# Redesigning a nanobody against an acyl carrier protein, one mutant at a time

The target is the acyl carrier protein from Curvibacter, shown here as a sequence that may be only one domain of it.

Target: MNIEHQVQQILIDKFHVDRALIQPGATLQDLGLDSLSLMEFVFALEDAFTVRIPEERVESARERLTLEELCSIIREHVGQHSAA

Starting nanobody, numbered sequentially along the chain: QVQLVESGGGSVQAGGSLRLSCAASGSISSFNIVGWFRQAPGKEREGVAALDTADGGTYYANSVKGRFTVSLDNAKNTVYLQMNSLKPEDTALYYCAALRIWRDVSGPPGIRLYWGQGTQVTVSA

Modelled complex:
Amino acid sequence: MNIEHQVQQILIDKFHVDRALIQPGATLQDLGLDSLSLMEFVFALEDAFTVRIPEERVESARERLTLEELCSIIREHVGQHSAA
Amino acid sequence: QVQLVESGGGSVQAGGSLRLSCAASGSISSFNIVGWFRQAPGKEREGVAALDTADGGTYYANSVKGRFTVSLDNAKNTVYLQMNSLKPEDTALYYCAALRIWRDVSGPPGIRLYWGQGTQVTVSA
């Protein structure tokens, strides 16, 4: 169905994020989630969409993601088995 | 590739203390956030504590604030959870967790939550 809508509902319903902050270009940090809530949010997404995002070798970290990018990642992996 | 291995679980009486450790196989500072979740019998897995590796900020579930302390020893590549004033309600399987967000030069961005296998904490009345 609409992944963007489902992600928005999770943010509002479970994490009580202000709807005004939920914009496609907002970073995950812009949502007002502290680090614990952010981990819980990612866990909730993996559960809701039954996804495990595969990791290849990665040299850099500490990047920022937008909601739009997060939804893209989810869409790309929905219904696929992760190689882990 | 990435492995998180918990230790330090056990049985203790209410009011007691335990210290959990989580050793990482890679550099722990490469994760954006490290922390702890727990799952009690018949309940959903829940977040307990988290530490932001960039600035050292710590965050706690309301149920453990003032009793639990998360910390990081970069030299030992280990995350700790100091649990004081333990209650029977703290009985659970405790999981080390770490979040990594990345962006390759020419590839798409990624995000992944990593888990250890868990260590049991049992608090008797």

Nothing here has been measured in a laboratory: the structures are computed, and each effect on binding is called from how a structure prediction model scores the interface.

## Arg112→Tyr

In the starting design, our first template, CDR3 residue Arg112 hydrogen-bonds through its side chain to the backbone of target Ile53. It also sits near target Arg52, a like charge.

This substitution is predicted to impair binding, so the template stays as it is. Tyr112 packs on Arg52 and Ile53, but the hydrogen bond is gone. Its loss probably costs more than the relief from the neighboring positive charge gives back.

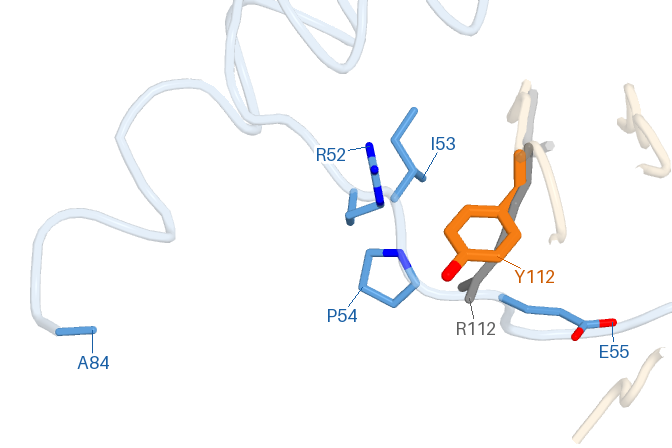
Arg112→Tyr with target residues Ile53 and Glu55; the old side chain is gray, the new one orange and the target blue. In every panel, a dashed line is a polar contact in that particular model; the text counts only contacts that most of the models share.

## Trp102→His/Pro108→Arg

Both residues lie in CDR3. Trp102 packs on target Glu55 and Val58, while Pro108 has no steady contact with the target.

The double mutant is predicted to improve binding and becomes the template. His102 keeps its contact with Val58, and Arg108 forms a salt bridge with target Glu76. Nearby, the binder's Arg112 gains a salt bridge with Glu55, although Thr53 loses its hydrogen bond to target Arg62. Added positive charge plausibly suits this acidic surface, but the two substitutions cannot be credited separately.

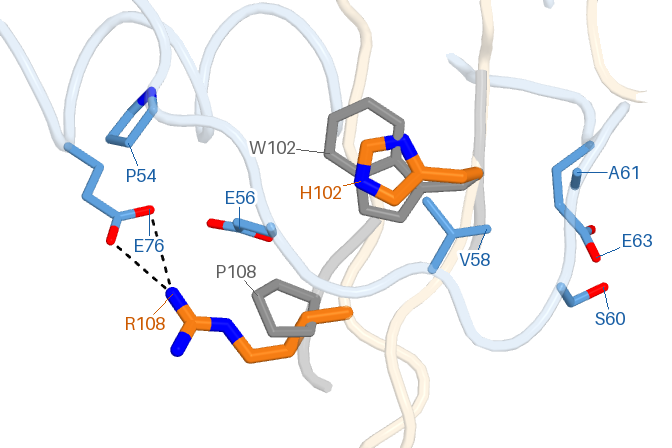
Trp102→His and Pro108→Arg with target residues Val58 and Glu76.

## Ile33→Val/Tyr59→Lys/Asp104→Val

Ile33 in CDR1 packs on target Ser35, Leu38 and Met39. Tyr59 in CDR2 packs on Asp34 and Ser35. Asp104 in CDR3 sits close to target Glu56, another negative charge.

Binding is again predicted to improve, and all three substitutions are carried forward. Val33 still packs on Ser35 and Met39, Lys59 on Asp34, and Val104 now on Glu56. The neighboring Val105 gains a backbone hydrogen bond with target Arg57, and Thr53 regains its bond to Arg62. Removing the repulsion between Asp104 and Glu56 may help, though no mutant isolates it.

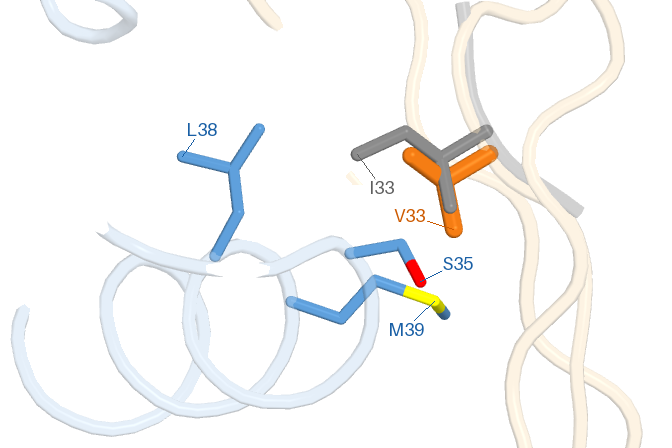
Ile33→Val with target residues Ser35, Leu38 and Met39.

## Ser30→Leu/Thr53→Ala/Gly107→Ser

Ser30 in CDR1 only grazes target Ala61 and Arg62. Thr53 in CDR2 hydrogen-bonds to Arg62, and Gly107 in CDR3 lies lightly against Glu59.

This mutant is predicted to impair binding, and the template stands. Ser107 gains hydrogen bonds to Glu59, but neither Leu30 nor Ala53 holds a steady contact. Alanine's side chain cannot hydrogen-bond, so the lost link to Arg62 is a likely contributor, though not a proven one.

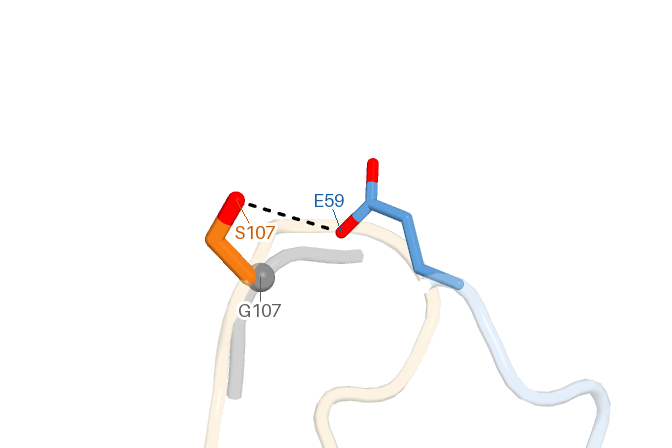
Gly107→Ser with target residue Glu59.

## Gly35→Ser/Gly107→Glu

Gly35, at the end of CDR1, has a slight contact with target Met39; Gly107 has a similarly slight one with Glu59.

The pair is predicted to impair binding strongly and is dropped. Ser35 now packs on Met39, while Glu107 still only skims Glu59, and Val105 loses its backbone hydrogen bond with Arg57. Placing a negative charge beside Glu59 is probably unhelpful, but the share owed to each substitution is unknown.

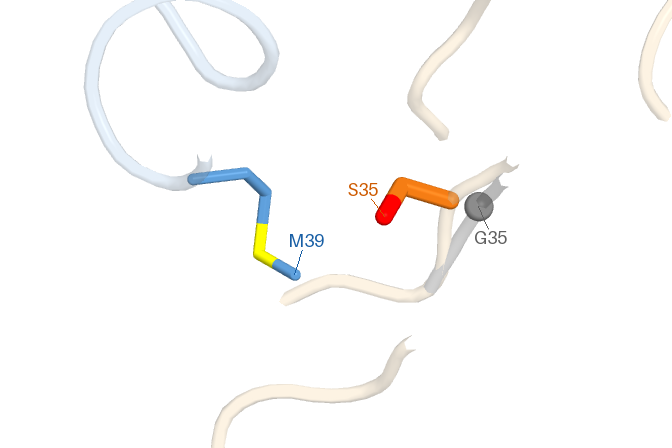
Gly35→Ser with target residue Met39.

## Arg100→Trp/His102→Glu/Arg108→His

All three sit in CDR3. Arg100 lightly touches target Glu55 and Val58, His102 packs on Val58, and Arg108 holds its salt bridge with Glu76.

A strong loss of binding is predicted, and the template is kept. Trp100 finds no steady contact, Glu102 brushes Arg57, Val58 and Glu59, and His108 touches Glu76 without a salt bridge. Ile101 also loses its backbone hydrogen bonds with Arg62 and Glu63. Together the substitutions strip positive charge from a loop facing several glutamates, which likely weakens the attraction.

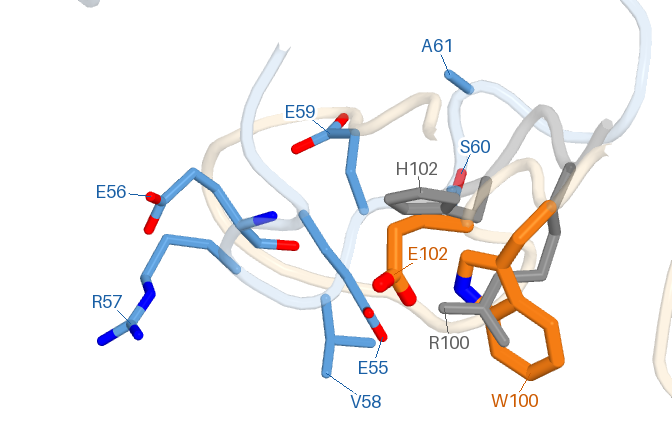
Arg100→Trp and His102→Glu with target residues Glu55, Val58 and Glu59.

## Ala50→Val/Ala98→Val/Gly107→Ser

Ala50 in CDR2 packs on target Ser35 and Leu36. Ala98 in CDR3 has no steady target contact, and Gly107 just reaches Glu59.

This mutant, too, is predicted to impair binding strongly, leaving the template in place. The model no longer places it reliably on the target, so its new contacts cannot be read. The added bulk at positions 50 and 98 may be hard to accommodate, but this result cannot show which substitution matters.

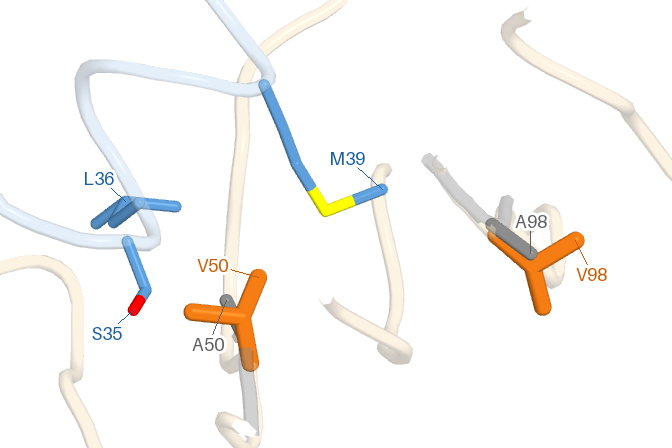
Ala50→Val and Ala98→Val with target residues Ser35, Leu36 and Met39.

## Gly35→Tyr/Ile111→Ser/Leu113→Val

Gly35 has its slight contact with Met39. In CDR3, Ile111 packs on target Leu65, and Leu113 on Met39, Val42 and Phe43.

Predicted binding drops sharply, and none of the three is kept. Once more the modelled placement is too uncertain to interpret contacts. Two substitutions trim greasy side chains that face a greasy surface, a plausible weakness, while the large Tyr35 may add a problem of its own.

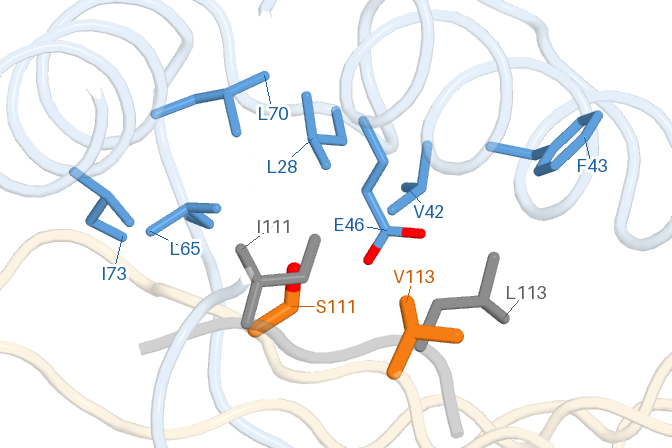
Ile111→Ser and Leu113→Val, laid onto the earlier design's pose, with target residues Val42, Phe43 and Leu65.

## Ala54→Ser/Leu113→Lys

Ala54 in CDR2 touches Arg62 only marginally, and Leu113 packs on Met39, Val42 and Phe43.

The double mutant is predicted to impair binding strongly; the template does not change. Ser54 behaves much like Ala54. Lys113 forms a salt bridge with target Glu46 and stays against Phe43, but gives up Met39 and Val42. A charged side chain probably fits this hydrophobic patch poorly, even with an acidic partner nearby.

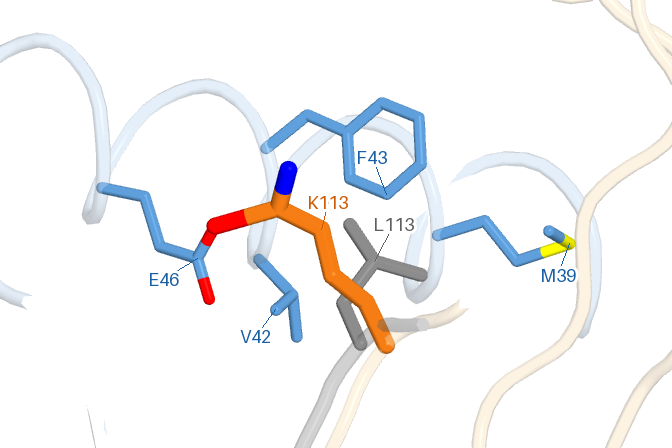
Leu113→Lys with target residues Met39, Val42, Phe43 and Glu46.

## Ala97→Gln

Ala97, at the start of CDR3, makes a marginal contact with Met39.

This single substitution is predicted to impair binding, so Ala97 remains. Yet Gln97 packs on Met39, and the binder's Arg103 gains a salt bridge with Glu69 and a hydrogen bond to the backbone of Arg64. The contacts therefore do not explain the result.

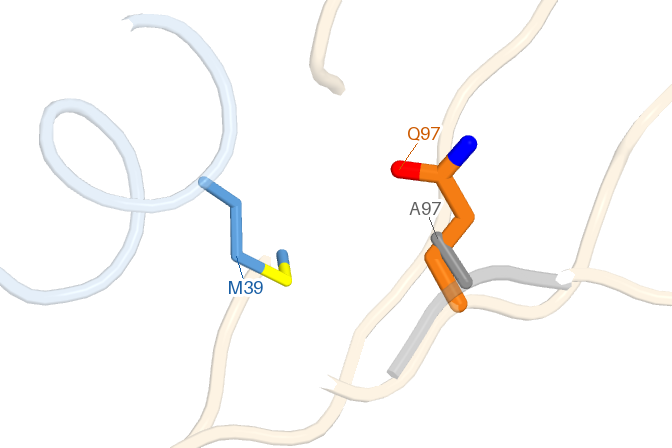
Ala97→Gln with target residue Met39.

## Ala50→Tyr/Thr53→Asn

In CDR2, Ala50 packs on Ser35 and Leu36, and Thr53 hydrogen-bonds to Arg62.

Binding is predicted to be strongly impaired, and both original residues stay. Tyr50 packs on Met39 and Glu40 and hydrogen-bonds to Glu40, whereas Asn53 has no steady contact. The backbone hydrogen bonds from Gly47 to Glu40 and from Ser29 to Arg62 disappear. The much larger Tyr50 may disturb the surrounding fit, although Asn53 could share the blame.

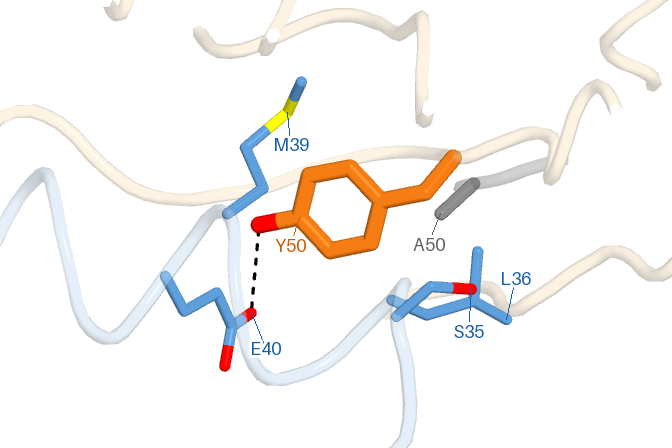
Ala50→Tyr with target residues Ser35, Leu36, Met39 and Glu40.

## Tyr114→Val

Tyr114, late in CDR3, packs on target Glu55 and hydrogen-bonds to it.

The substitution is predicted to improve binding and joins the template. Val114 makes no steady contact with the target, and no new contact appears elsewhere. The contacts leave this gain unexplained; they show only that Tyr114's bond to Glu55 is dispensable in the model.

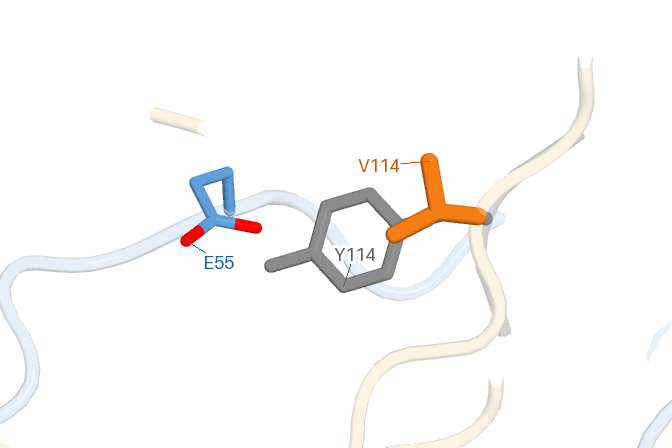
Tyr114→Val with target residue Glu55.

## Thr53→Trp/Lys59→His/Ile101→Lys

Thr53 hydrogen-bonds to Arg62 and Lys59 packs on Asp34. Ile101 in CDR3 packs on Glu63, Arg64 and Leu65, and its backbone bonds with that of Arg62 and Glu63.

The triple mutant is predicted to impair binding strongly, and the template holds. Trp53 has no steady contact, His59 still packs on Asp34, and Lys101 keeps only Glu63, without the backbone bonds. A positive charge near Arg62 and Arg64 is a likely poor match, but the substitutions remain entangled.

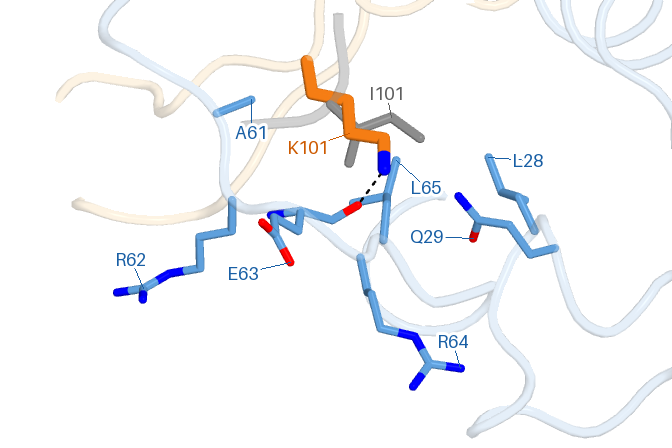
Ile101→Lys with target residues Arg62, Glu63, Arg64 and Leu65.

## Arg103→Asn

Arg103 in CDR3 packs on Glu63, and its backbone bonds with that of Glu59 and Ser60.

Alone, this substitution is predicted to impair binding strongly, and it is not adopted. Asn103 still packs on Glu63, but the backbone bonds at 103 vanish, as do those of Ile101 with Arg62 and Glu63. Asparagine is shorter and uncharged, so it probably anchors the loop less well beside acidic Glu63.

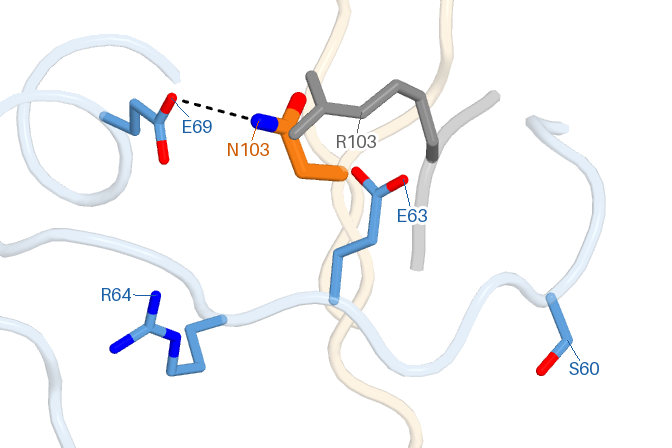
Arg103→Asn with target residues Ser60, Glu63 and Glu69.

## Ala50→Thr/Ala54→Pro/His102→Arg

Ala50 packs on Ser35 and Leu36, Ala54 grazes Arg62, and His102 packs on Val58.

A strong loss of binding is predicted, and the template carries on unchanged. The model gives no dependable placement, so there are no contacts to interpret. Proline's rigidity may disturb CDR2, but any of the three could be responsible.

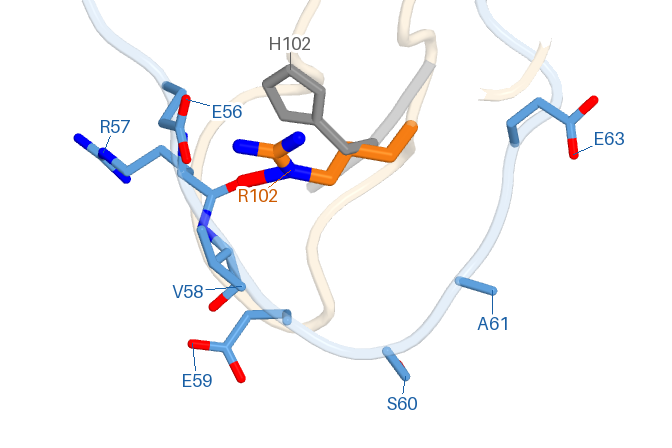
His102→Arg with target residues Arg57, Val58 and Glu59.

## Asn32→Arg/His102→Val

Asn32 in CDR1 lightly touches Arg62, and His102 packs on Val58.

This pair is predicted to impair binding strongly and is set aside. Arg32 gains a salt bridge with Glu63, and Val102 still packs on Val58. However, Arg100 loses its salt bridge with Glu55, and backbone bonds from Ser29 to Arg62 and between Ile101 and Glu63 are lost. One new charge pair probably does not repay those losses.

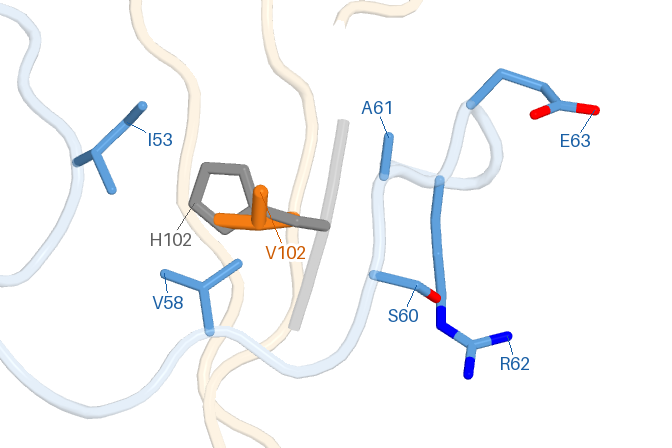
Asn32→Arg/His102→Val mutant, showing His102→Val with target residues Val58, Arg62 and Glu63.

## The best design

The best design is the template as it stands after Tyr114→Val. It also carries Ile33→Val, Tyr59→Lys, Trp102→His, Asp104→Val and Pro108→Arg. It is predicted to bind far better than the starting nanobody, with a confidently modelled interface.

Final nanobody: QVQLVESGGGSVQAGGSLRLSCAASGSISSFNVVGWFRQAPGKEREGVAALDTADGGTKYANSVKGRFTVSLDNAKNTVYLQMNSLKPEDTALYYCAALRIHRVVSGRPGIRLVWGQGTQVTVSA

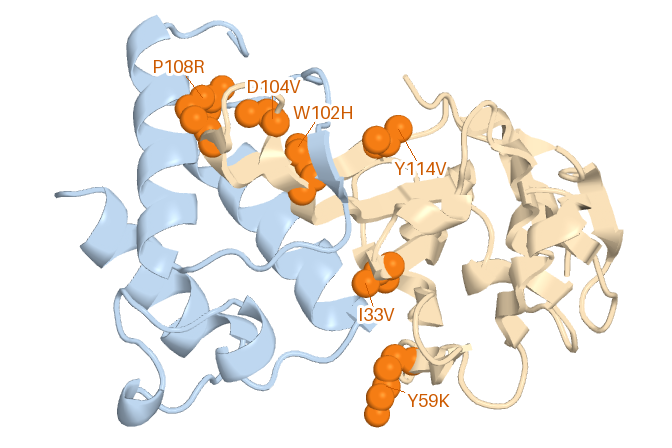
The whole final complex, with the target pale blue, the binder pale orange and the changed side chains as orange spheres.

## What this target wants from a binder

The predictions favor a CDR3 that pairs positive charge with the target's acidic loops and helix ends. Arg100 and Arg112 meet Glu55, and Arg108 meets Glu56 and Glu76. Arg103 lies against Glu63. The single mutants support keeping Arg103 and Arg112; the evidence for Arg100 and Arg108 comes from combined substitutions. Acidic side chains near Glu56 and Glu59 look best avoided, with the same caution.

Around Met39, Val42, Phe43 and Leu65, the model favors hydrophobic residues: Val33, Leu113 and Ile111. Both replacements of Leu113, by Val and by Lys, occur in strongly impaired mutants, though never alone.

Small residues seem to suit the tight places. Ala97 is backed by a single mutant, while Ala50 and Gly35 fail to tolerate change only in combinations. Thr53, which bonds to Arg62, and His102, which packs on Val58, are likewise best left alone, since every replacement tried in the improved templates belongs to an impaired mutant.

Finally, a new contact is not in itself a gain. Gln97 adds contacts and is predicted to bind worse; Val114 gives them up and is predicted to bind better.